Mutating a nanobody against the toxin HicA

The target is the toxin HicA from the Parcubacteria group.

Target sequence: MPKQKPLSGKEVIKIFESHGFQIKRSVGSHVRLTLFQDGNSYHITIPLHDELKKGTLHSIIKDFELSFGKEETNKWFFN

Starting nanobody, numbered sequentially along the chain: QVQLVESGGGLVQVGGSLRLSCVVSGSFSSLAVMGWYRQAPGKRREMVADITFDGDTDYAGSVKGRFTISRDNAKKTSYLQMNNVKPEDTGVYYCRLESMDIYWGQGTQVTVSS

Computed backbone of the complex, before any changes:
């Protein structure tokens, strides 16, 4: 199985921004991102940590895959 | 689909305490933010408290030090502990879930009486 890349919160935020998400606001050490598409909005909260816990990153990847599919997810999040 | 059910609202005396609960059913992101908003008669709905999936919190200035938000991820539940309540805390309290979509509860009335 391909392995998840070790990613920081900043790196993950940049991946989401390159896919149309915009930073909405921050809460504590977390950044809230929003994508507006076809009259709908989609939301995710990313911890702004230098190294994301593996379980947290797994959850982020699951949310990304729901929006952009497996092929795009493998490109950005897996080696 | 995602549903949010508030409970614990009611009448409370000035200076008293009340605990609100919101149980979330259905599938939602494990990164979801849980929150509480309130609306007094004739006013806009305002943020009261937010809590991230890993426990960071934010509060409106008017409630800081008196209210505490918490969550139990295993039970898919958020709590708002309201202490030292004031007449201006009267309103309908809505739980909010910010997942991929935003979901609201039906609201629960809190009335602070003297």
């Amino acid at each position: 199985m391909p392995k998840q890349k070790p990613l920081s919160g900043k790196e993950v935020i940049k991946i989401f921004e390159s896919h149309g998400f915009q930073i909405k606001r921050s809460v504590g050490s977390h950044v809230r991102l929003t994508l507006f598409q076809d009259g709908n909005s989609y939301h995710i909260t990313i911890p702004l940590h230098d190294e994301l816990k593996k379980g947290t990153l797994h959850s982020i990847i699951k949310d990304f895959e729901l929006s952009f599919g497996k092929e795009e997810t493998n490109k950005w999040f897996f080696n | 689909q995602v549903q949010l059910v508030e409970s614990g609202g009611g009448l409370v005396q000035v200076g008293g305490s009340l605990r609100l609960s919101c149980v979330v059913s259905g599938s939602f992101s494990s990164l979801a933010v849980m929150g509480w908003y309130r609306q007094a008669p004739g006013k806009r709905r305002e943020m009261v408290a937010d809590i991230t999936f890993d426990g960071d919190t934010d509060y409106a200035g008017s409630v800081k030090g008196r209210f505490t938000i918490s969550r139990d991820n295993a039970k898919k539940t958020s709590y708002l502990q309201m202490n030292n309540v004031k007449p201006e805390d009267t309103g309908v309290y809505y739980c909010r879930l910010e997942s991929m979509d935003i979901y609201w509860g039906q609201g629960t009335q809190v009335t602070v009486s003297s």

Nothing here rests on binding measurements; all structures and effects are predicted.

The first variant carries F53Q in the nanobody's CDR2 and is predicted to be deleterious relative to the starting design, our initial reference. Phenylalanine rests against target P47 and T56, whereas glutamine only grazes target H30 and T56. A flexible polar side chain is probably a poor substitute for a ring lying against proline.

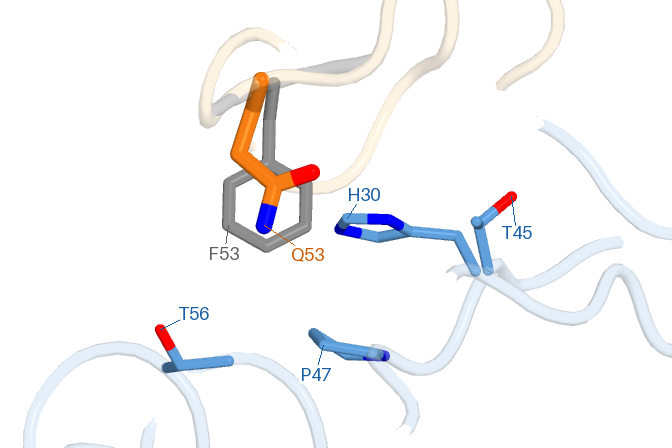
F53Q near target H30, P47 and T56, with the old side chain in gray, the new one in orange and target residues in blue. The close-ups each come from a single predicted structure, whose polar contacts are dashed; the text counts only contacts that most of the models share.

L31N, in CDR1, is expected to reduce affinity sharply. The leucine sits between I44 on a target strand and S59 and I60 on a target helix. With asparagine, the complex cannot be modelled reliably. The likely problem is that an amide needs hydrogen-bond partners, and two isoleucine side chains offer none.

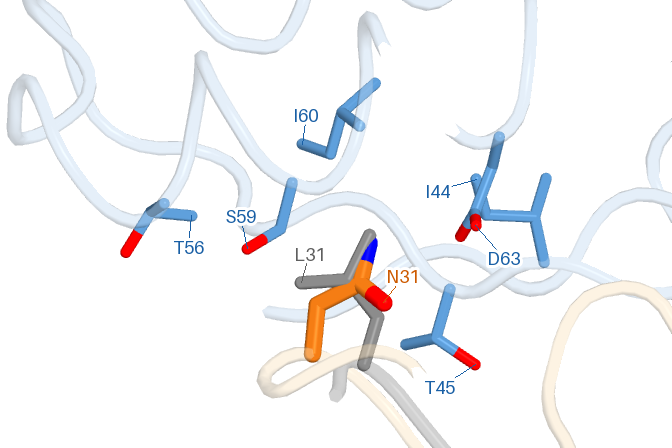
L31N with target I44, S59, I60 and their neighbors.

Combining F53Y with S99I in CDR3 is predicted to be strongly deleterious. In the reference, F53 meets target P47 and T56, while S99 only brushes target H43. No dependable binding mode emerges for the variant, so the added hydroxyl, the bulkier CDR3 residue or both could be responsible.

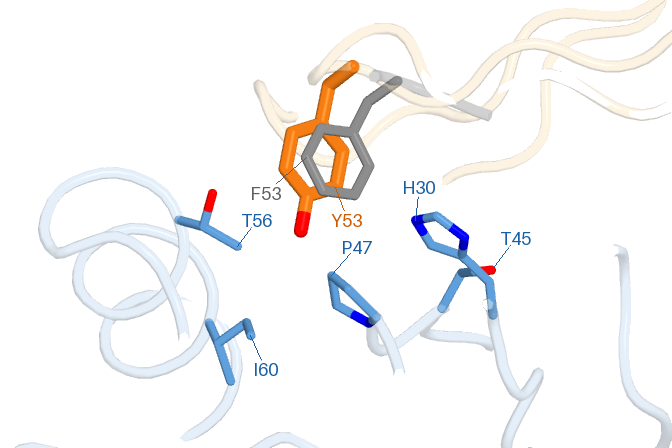
F53Y beside target H30, P47 and T56.

For E98S in CDR3, the expectation is a large reduction in affinity. The glutamate forms a salt bridge with target R32 and lies against H43, both on target strands. The serine variant has no reliable placement, plausibly because serine gives up both the charge and the reach that these contacts use.

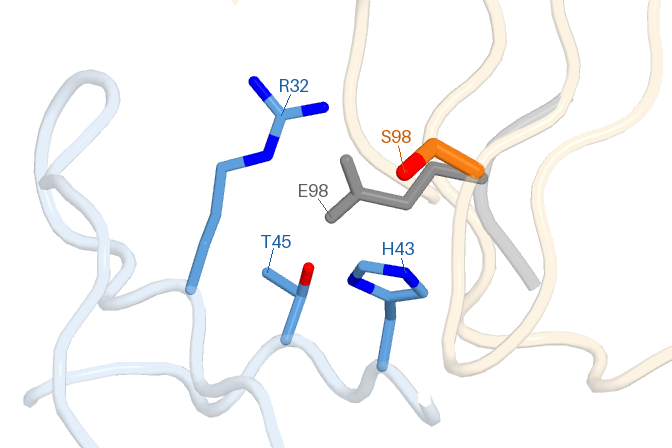
E98S laid onto the earlier design's pose, with target R32, H43 and T45.

D101R, also in CDR3, is predicted to be beneficial. Aspartate makes only glancing contact with target S41 and H43. Arginine hydrogen-bonds to target N40 and lies along N40 and Y42. Although the charge is reversed, no salt bridge appears, so the gain seems to come from a longer side chain that can cover the strand and donate a hydrogen bond. This variant becomes the reference.

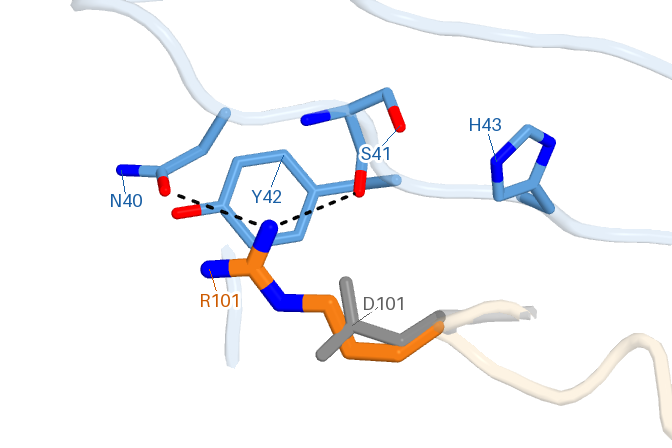
D101R alongside target N40, S41, Y42 and H43.

On that background, L31I is expected to reduce affinity. Isoleucine touches target I44, S59 and I60 just as leucine does, so the local contacts do not explain the result. Elsewhere, binder M100 gains contact with target I44, but binder D56 loses its hydrogen bond to the backbone of target S29. Target R32 also loses its salt bridge with binder E98, along with its unfavorable closeness to binder R96. Branching nearer the backbone may subtly reseat the nanobody. Leucine stays in the reference.

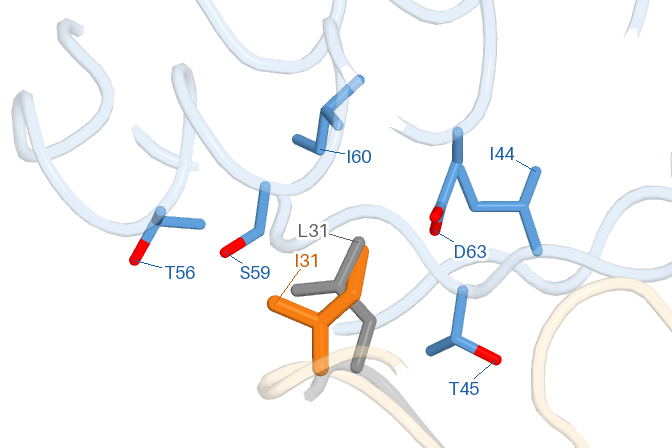
L31I among target I44, T56, S59 and I60.

The CDR2 pair T52H and D56S is predicted to be highly deleterious. Both original residues lie against H30 in a target loop, and D56 hydrogen-bonds to target S29 and H30. The variant yields no trustworthy complex. Histidine may crowd the loop and serine may fall short of it, but their effects cannot be separated.

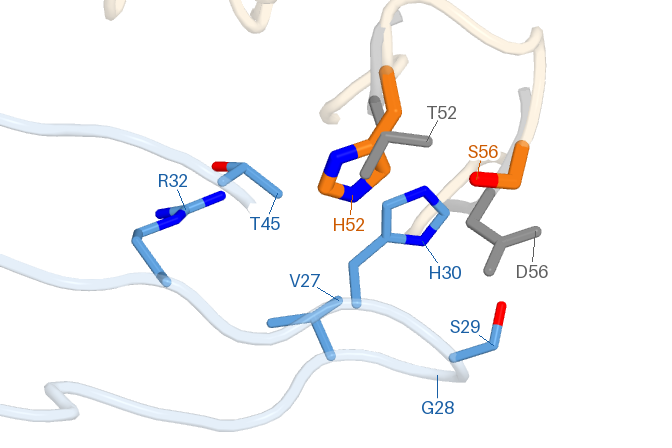
T52H and D56S around target V27, G28, S29 and H30.

V33E in CDR1 is expected to reduce affinity substantially. Valine contacts target T45. Glutamate keeps that contact and adds a hydrogen bond to T45 and a salt bridge with target R32, so the contacts alone would suggest a gain. One possibility is that stripping water from another carboxylate costs more than it returns, since binder D50 and E98 already pair with R32.

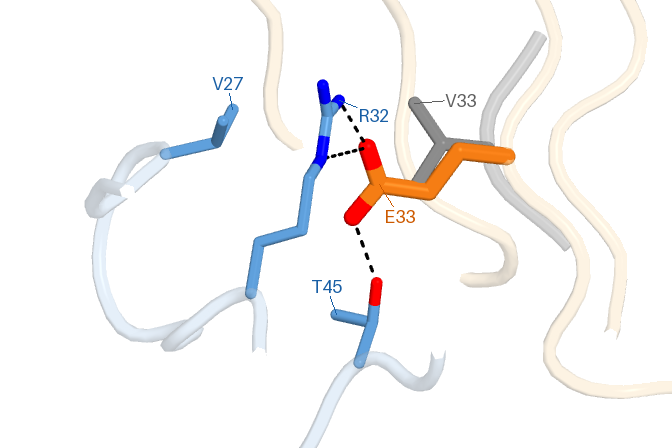
V33E facing target V27, R32 and T45.

At the same position, V33I is predicted to be deleterious, though less severely. Isoleucine reaches target V27 and R32 as well as T45. Binder F53 also gains contact with target H30, and binder E98 a hydrogen bond to target H43. Again the added contacts fail to explain the outcome. Both replacements are larger than valine, which may mean that space is tight, and neither is kept.

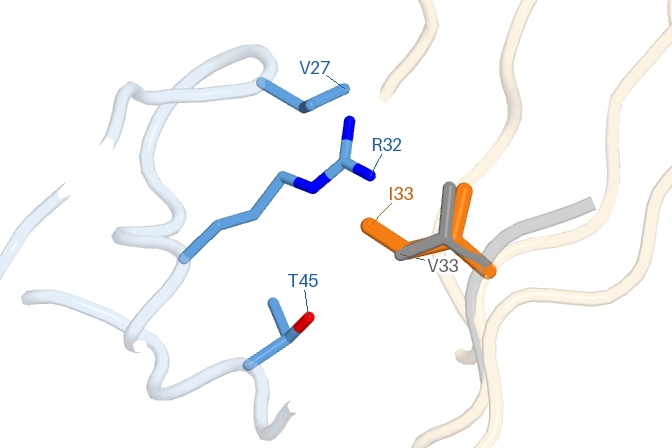
V33I next to target V27, R32 and T45.

L31I together with M100Y in CDR3 is expected to enhance affinity. Methionine contacts target D63 and makes a backbone-to-backbone hydrogen bond with target H43. Tyrosine keeps both, extends to target F21, Y42, L66 and S67, and hydrogen-bonds to S67, thus spanning strand and helix. I31 adds target T56 to the leucine's contacts, while binder S29 loses its hydrogen bond to target D63. Since L31I alone is unfavorable on the same background, tyrosine probably drives the gain. Both mutations enter the reference.

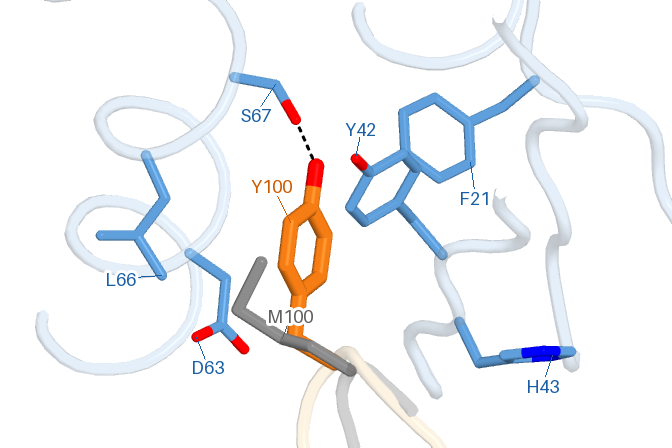
M100Y surrounded by target F21, Y42, H43, D63, L66 and S67.

Y100F is predicted to be strongly deleterious against this new reference. Phenylalanine retains the backbone bond and the contacts with target F21, Y42, D63 and L66, but no longer touches or hydrogen-bonds to S67. Target R32 also loses its salt bridge to binder E98 and its proximity to binder R96. Only a hydroxyl has been removed, which suggests that its bond to the helix helps position CDR3.

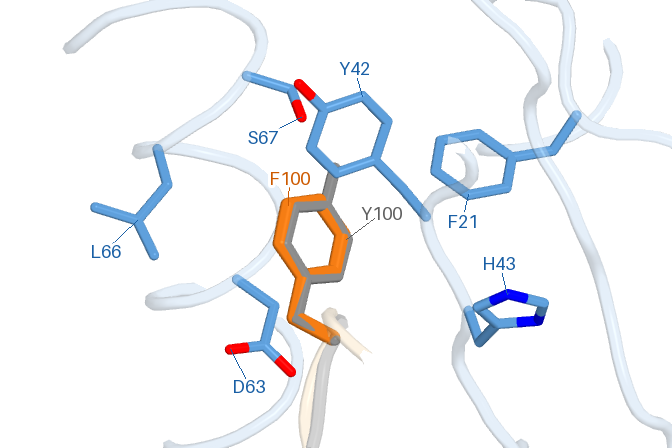
Y100F with target F21, Y42, D63, L66 and S67.

A variant with E98M and Y100H is expected to reduce affinity greatly. Methionine lies against target R32 and H43 but cannot form the glutamate's salt bridge. Histidine keeps the backbone bond and touches target Y42 and L66, while losing F21, D63 and S67. Either the missing charge or the smaller ring could account for the drop.

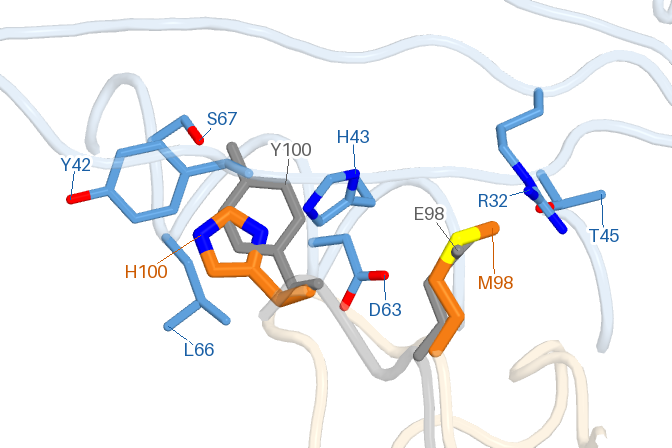
E98M and Y100H near target R32, Y42, H43 and L66.

Y100E is predicted to be highly deleterious too. The nanobody is modelled in a different pose, where the tyrosine's contacts are gone and E100 makes a backbone hydrogen bond with target T56. A carboxylate is presumably unwelcome at the original site, among the target's hydrophobic F21 and L66 and acidic D63.

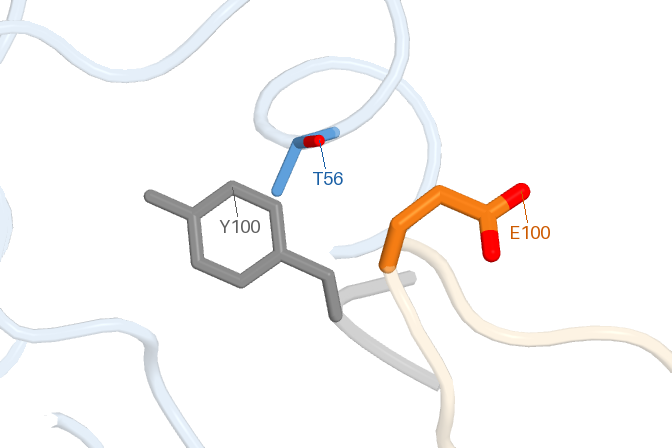
Y100E and target T56, with the old binder laid onto the new pose.

In CDR2, D54R plus D56F is expected to reduce affinity by a wide margin. Both aspartates hydrogen-bond to target H30, and D56 also bonds to target S29. The variant cannot be placed on the target with confidence. Both new side chains are bulky and neither is a good hydrogen-bond acceptor, so either could disrupt the fit to this loop.

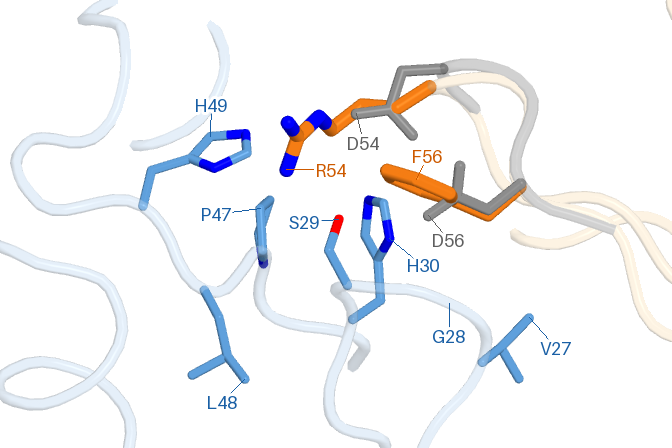
D54R and D56F laid onto the earlier design's pose, near target S29, H30 and P47.

I102L in CDR3 is predicted to be neutral. Either isomer rests against target H43, suggesting that this contact is insensitive to where the side chain branches. The reference keeps isoleucine.

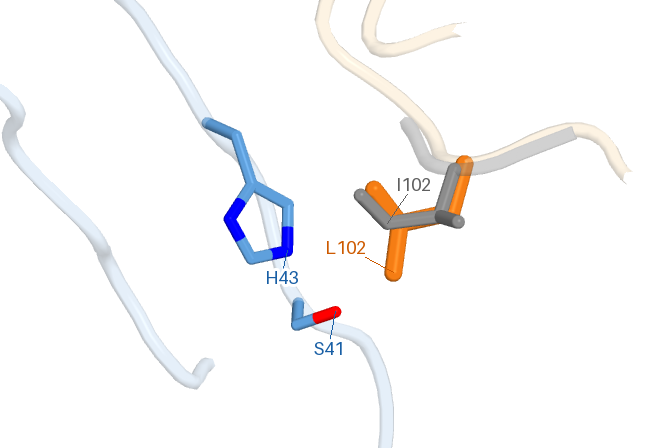
I102L beside target S41 and H43.

With Y100G, affinity is expected to be much reduced. The backbone bond to target H43 survives, but all the side-chain contacts vanish. Binder I31 also loses target T56, while binder S29 regains its hydrogen bond to target D63. These hydrogen bonds apparently cannot make up for the missing tyrosine, and glycine may also loosen the loop.

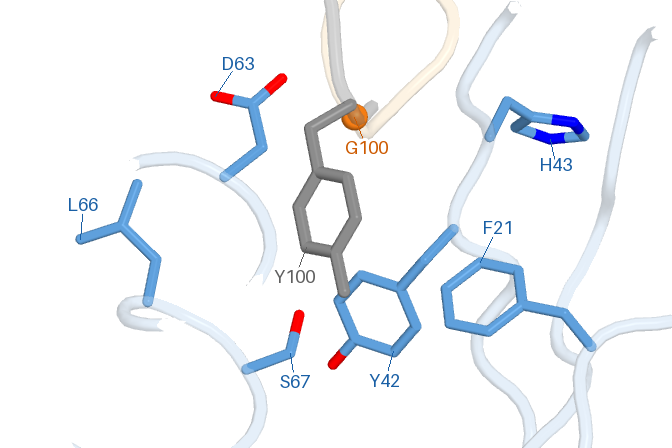
Y100G amid target F21, Y42, H43, D63, L66 and S67.

F53W is predicted to be beneficial. In the current reference, phenylalanine contacts only target P47, whereas tryptophan covers target H30, T45 and P47. Binder V33 loses its own contact with T45. The broader ring probably bridges the target's loop and strand more fully, which fits the loss seen when glutamine replaces the ring. W53 is carried into the reference.

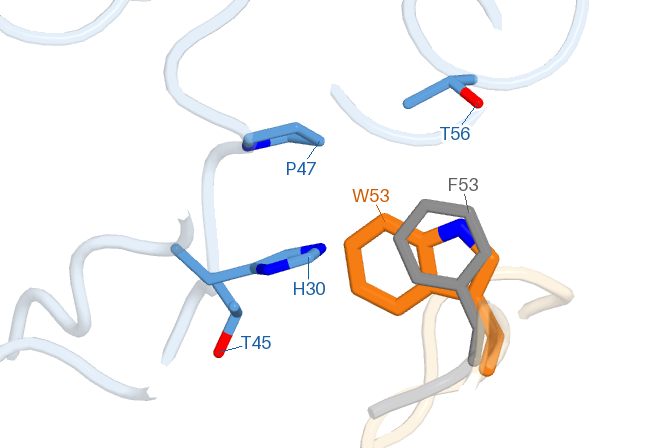
F53W against target H30, T45, P47 and T56.

D54G is expected to reduce affinity. Aspartate hydrogen-bonds to target H30, while glycine makes no persistent contact with the target. This single mutation suggests that D54 contributes in its own right, through that bond or by keeping CDR2 less flexible, and the aspartate stays.

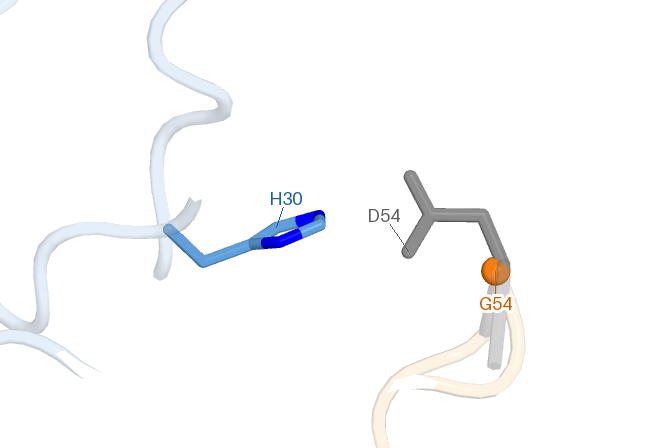
D54G next to target H30.

S29L in the binder's CDR1 is predicted to be strongly deleterious. Serine only skims target S59 and D63. Leucine settles against D63, and binder V33 regains target T45, but binder Y100 loses its packing against target F21 and S67. Since L29 and Y100 both touch D63, the extra bulk may push the tyrosine out of its preferred position. The mutation is not kept.

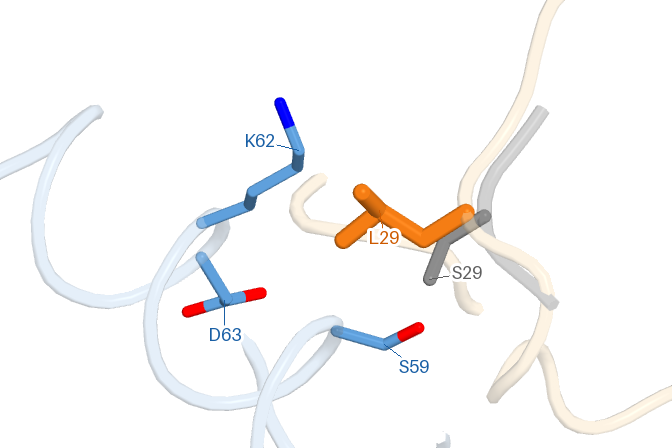
Binder mutation S29L beside target S59, K62 and D63.

The best design overall carries L31I, F53W, M100Y and D101R. It is predicted to be far better than the start, and its interface is modelled with confidence.

Final sequence: QVQLVESGGGLVQVGGSLRLSCVVSGSFSSIAVMGWYRQAPGKRREMVADITWDGDTDYAGSVKGRFTISRDNAKKTSYLQMNNVKPEDTGVYYCRLESYRIYWGQGTQVTVSS

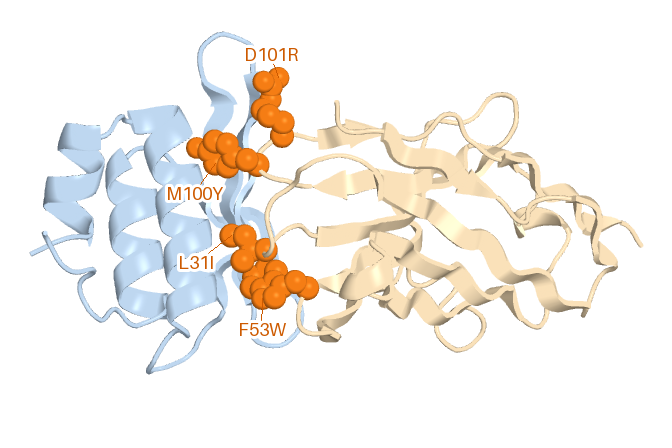
The final complex, with the target in pale blue, the binder in pale orange and the side chains that differ from the start as orange spheres.

For a binder to this face of HicA, the predictions favor tyrosine at binder position 100, with its ring among target F21, Y42, D63 and L66, its hydroxyl bonded to S67 and its backbone paired with H43. Next to it, they favor arginine at 101 to reach target N40 and Y42, and accept isoleucine or leucine at 102. Binder position 53 does best with tryptophan over target H30, T45 and P47. Position 31 suits an aliphatic side chain against target I44 and I60, with no evidence that isoleucine itself beats leucine.

On the polar side, the predictions favor keeping binder T52, D54 and D56 around target S29 and H30. Acidic residues complement the target's arginines: in the final model, binder D50 pairs with R25 and R32 and binder D58 with R25, although neither is tested by mutation. Binder E98 also looks worth keeping, even though the final model shows it against target H43 without the salt bridge to R32.

The changes to avoid in the binder are polar amides at 31 or 53, extra bulk at 29 or 33, and replacement of Y100, even by phenylalanine. An added contact is no guarantee of higher predicted affinity, particularly when it comes at the expense of that tyrosine's fit.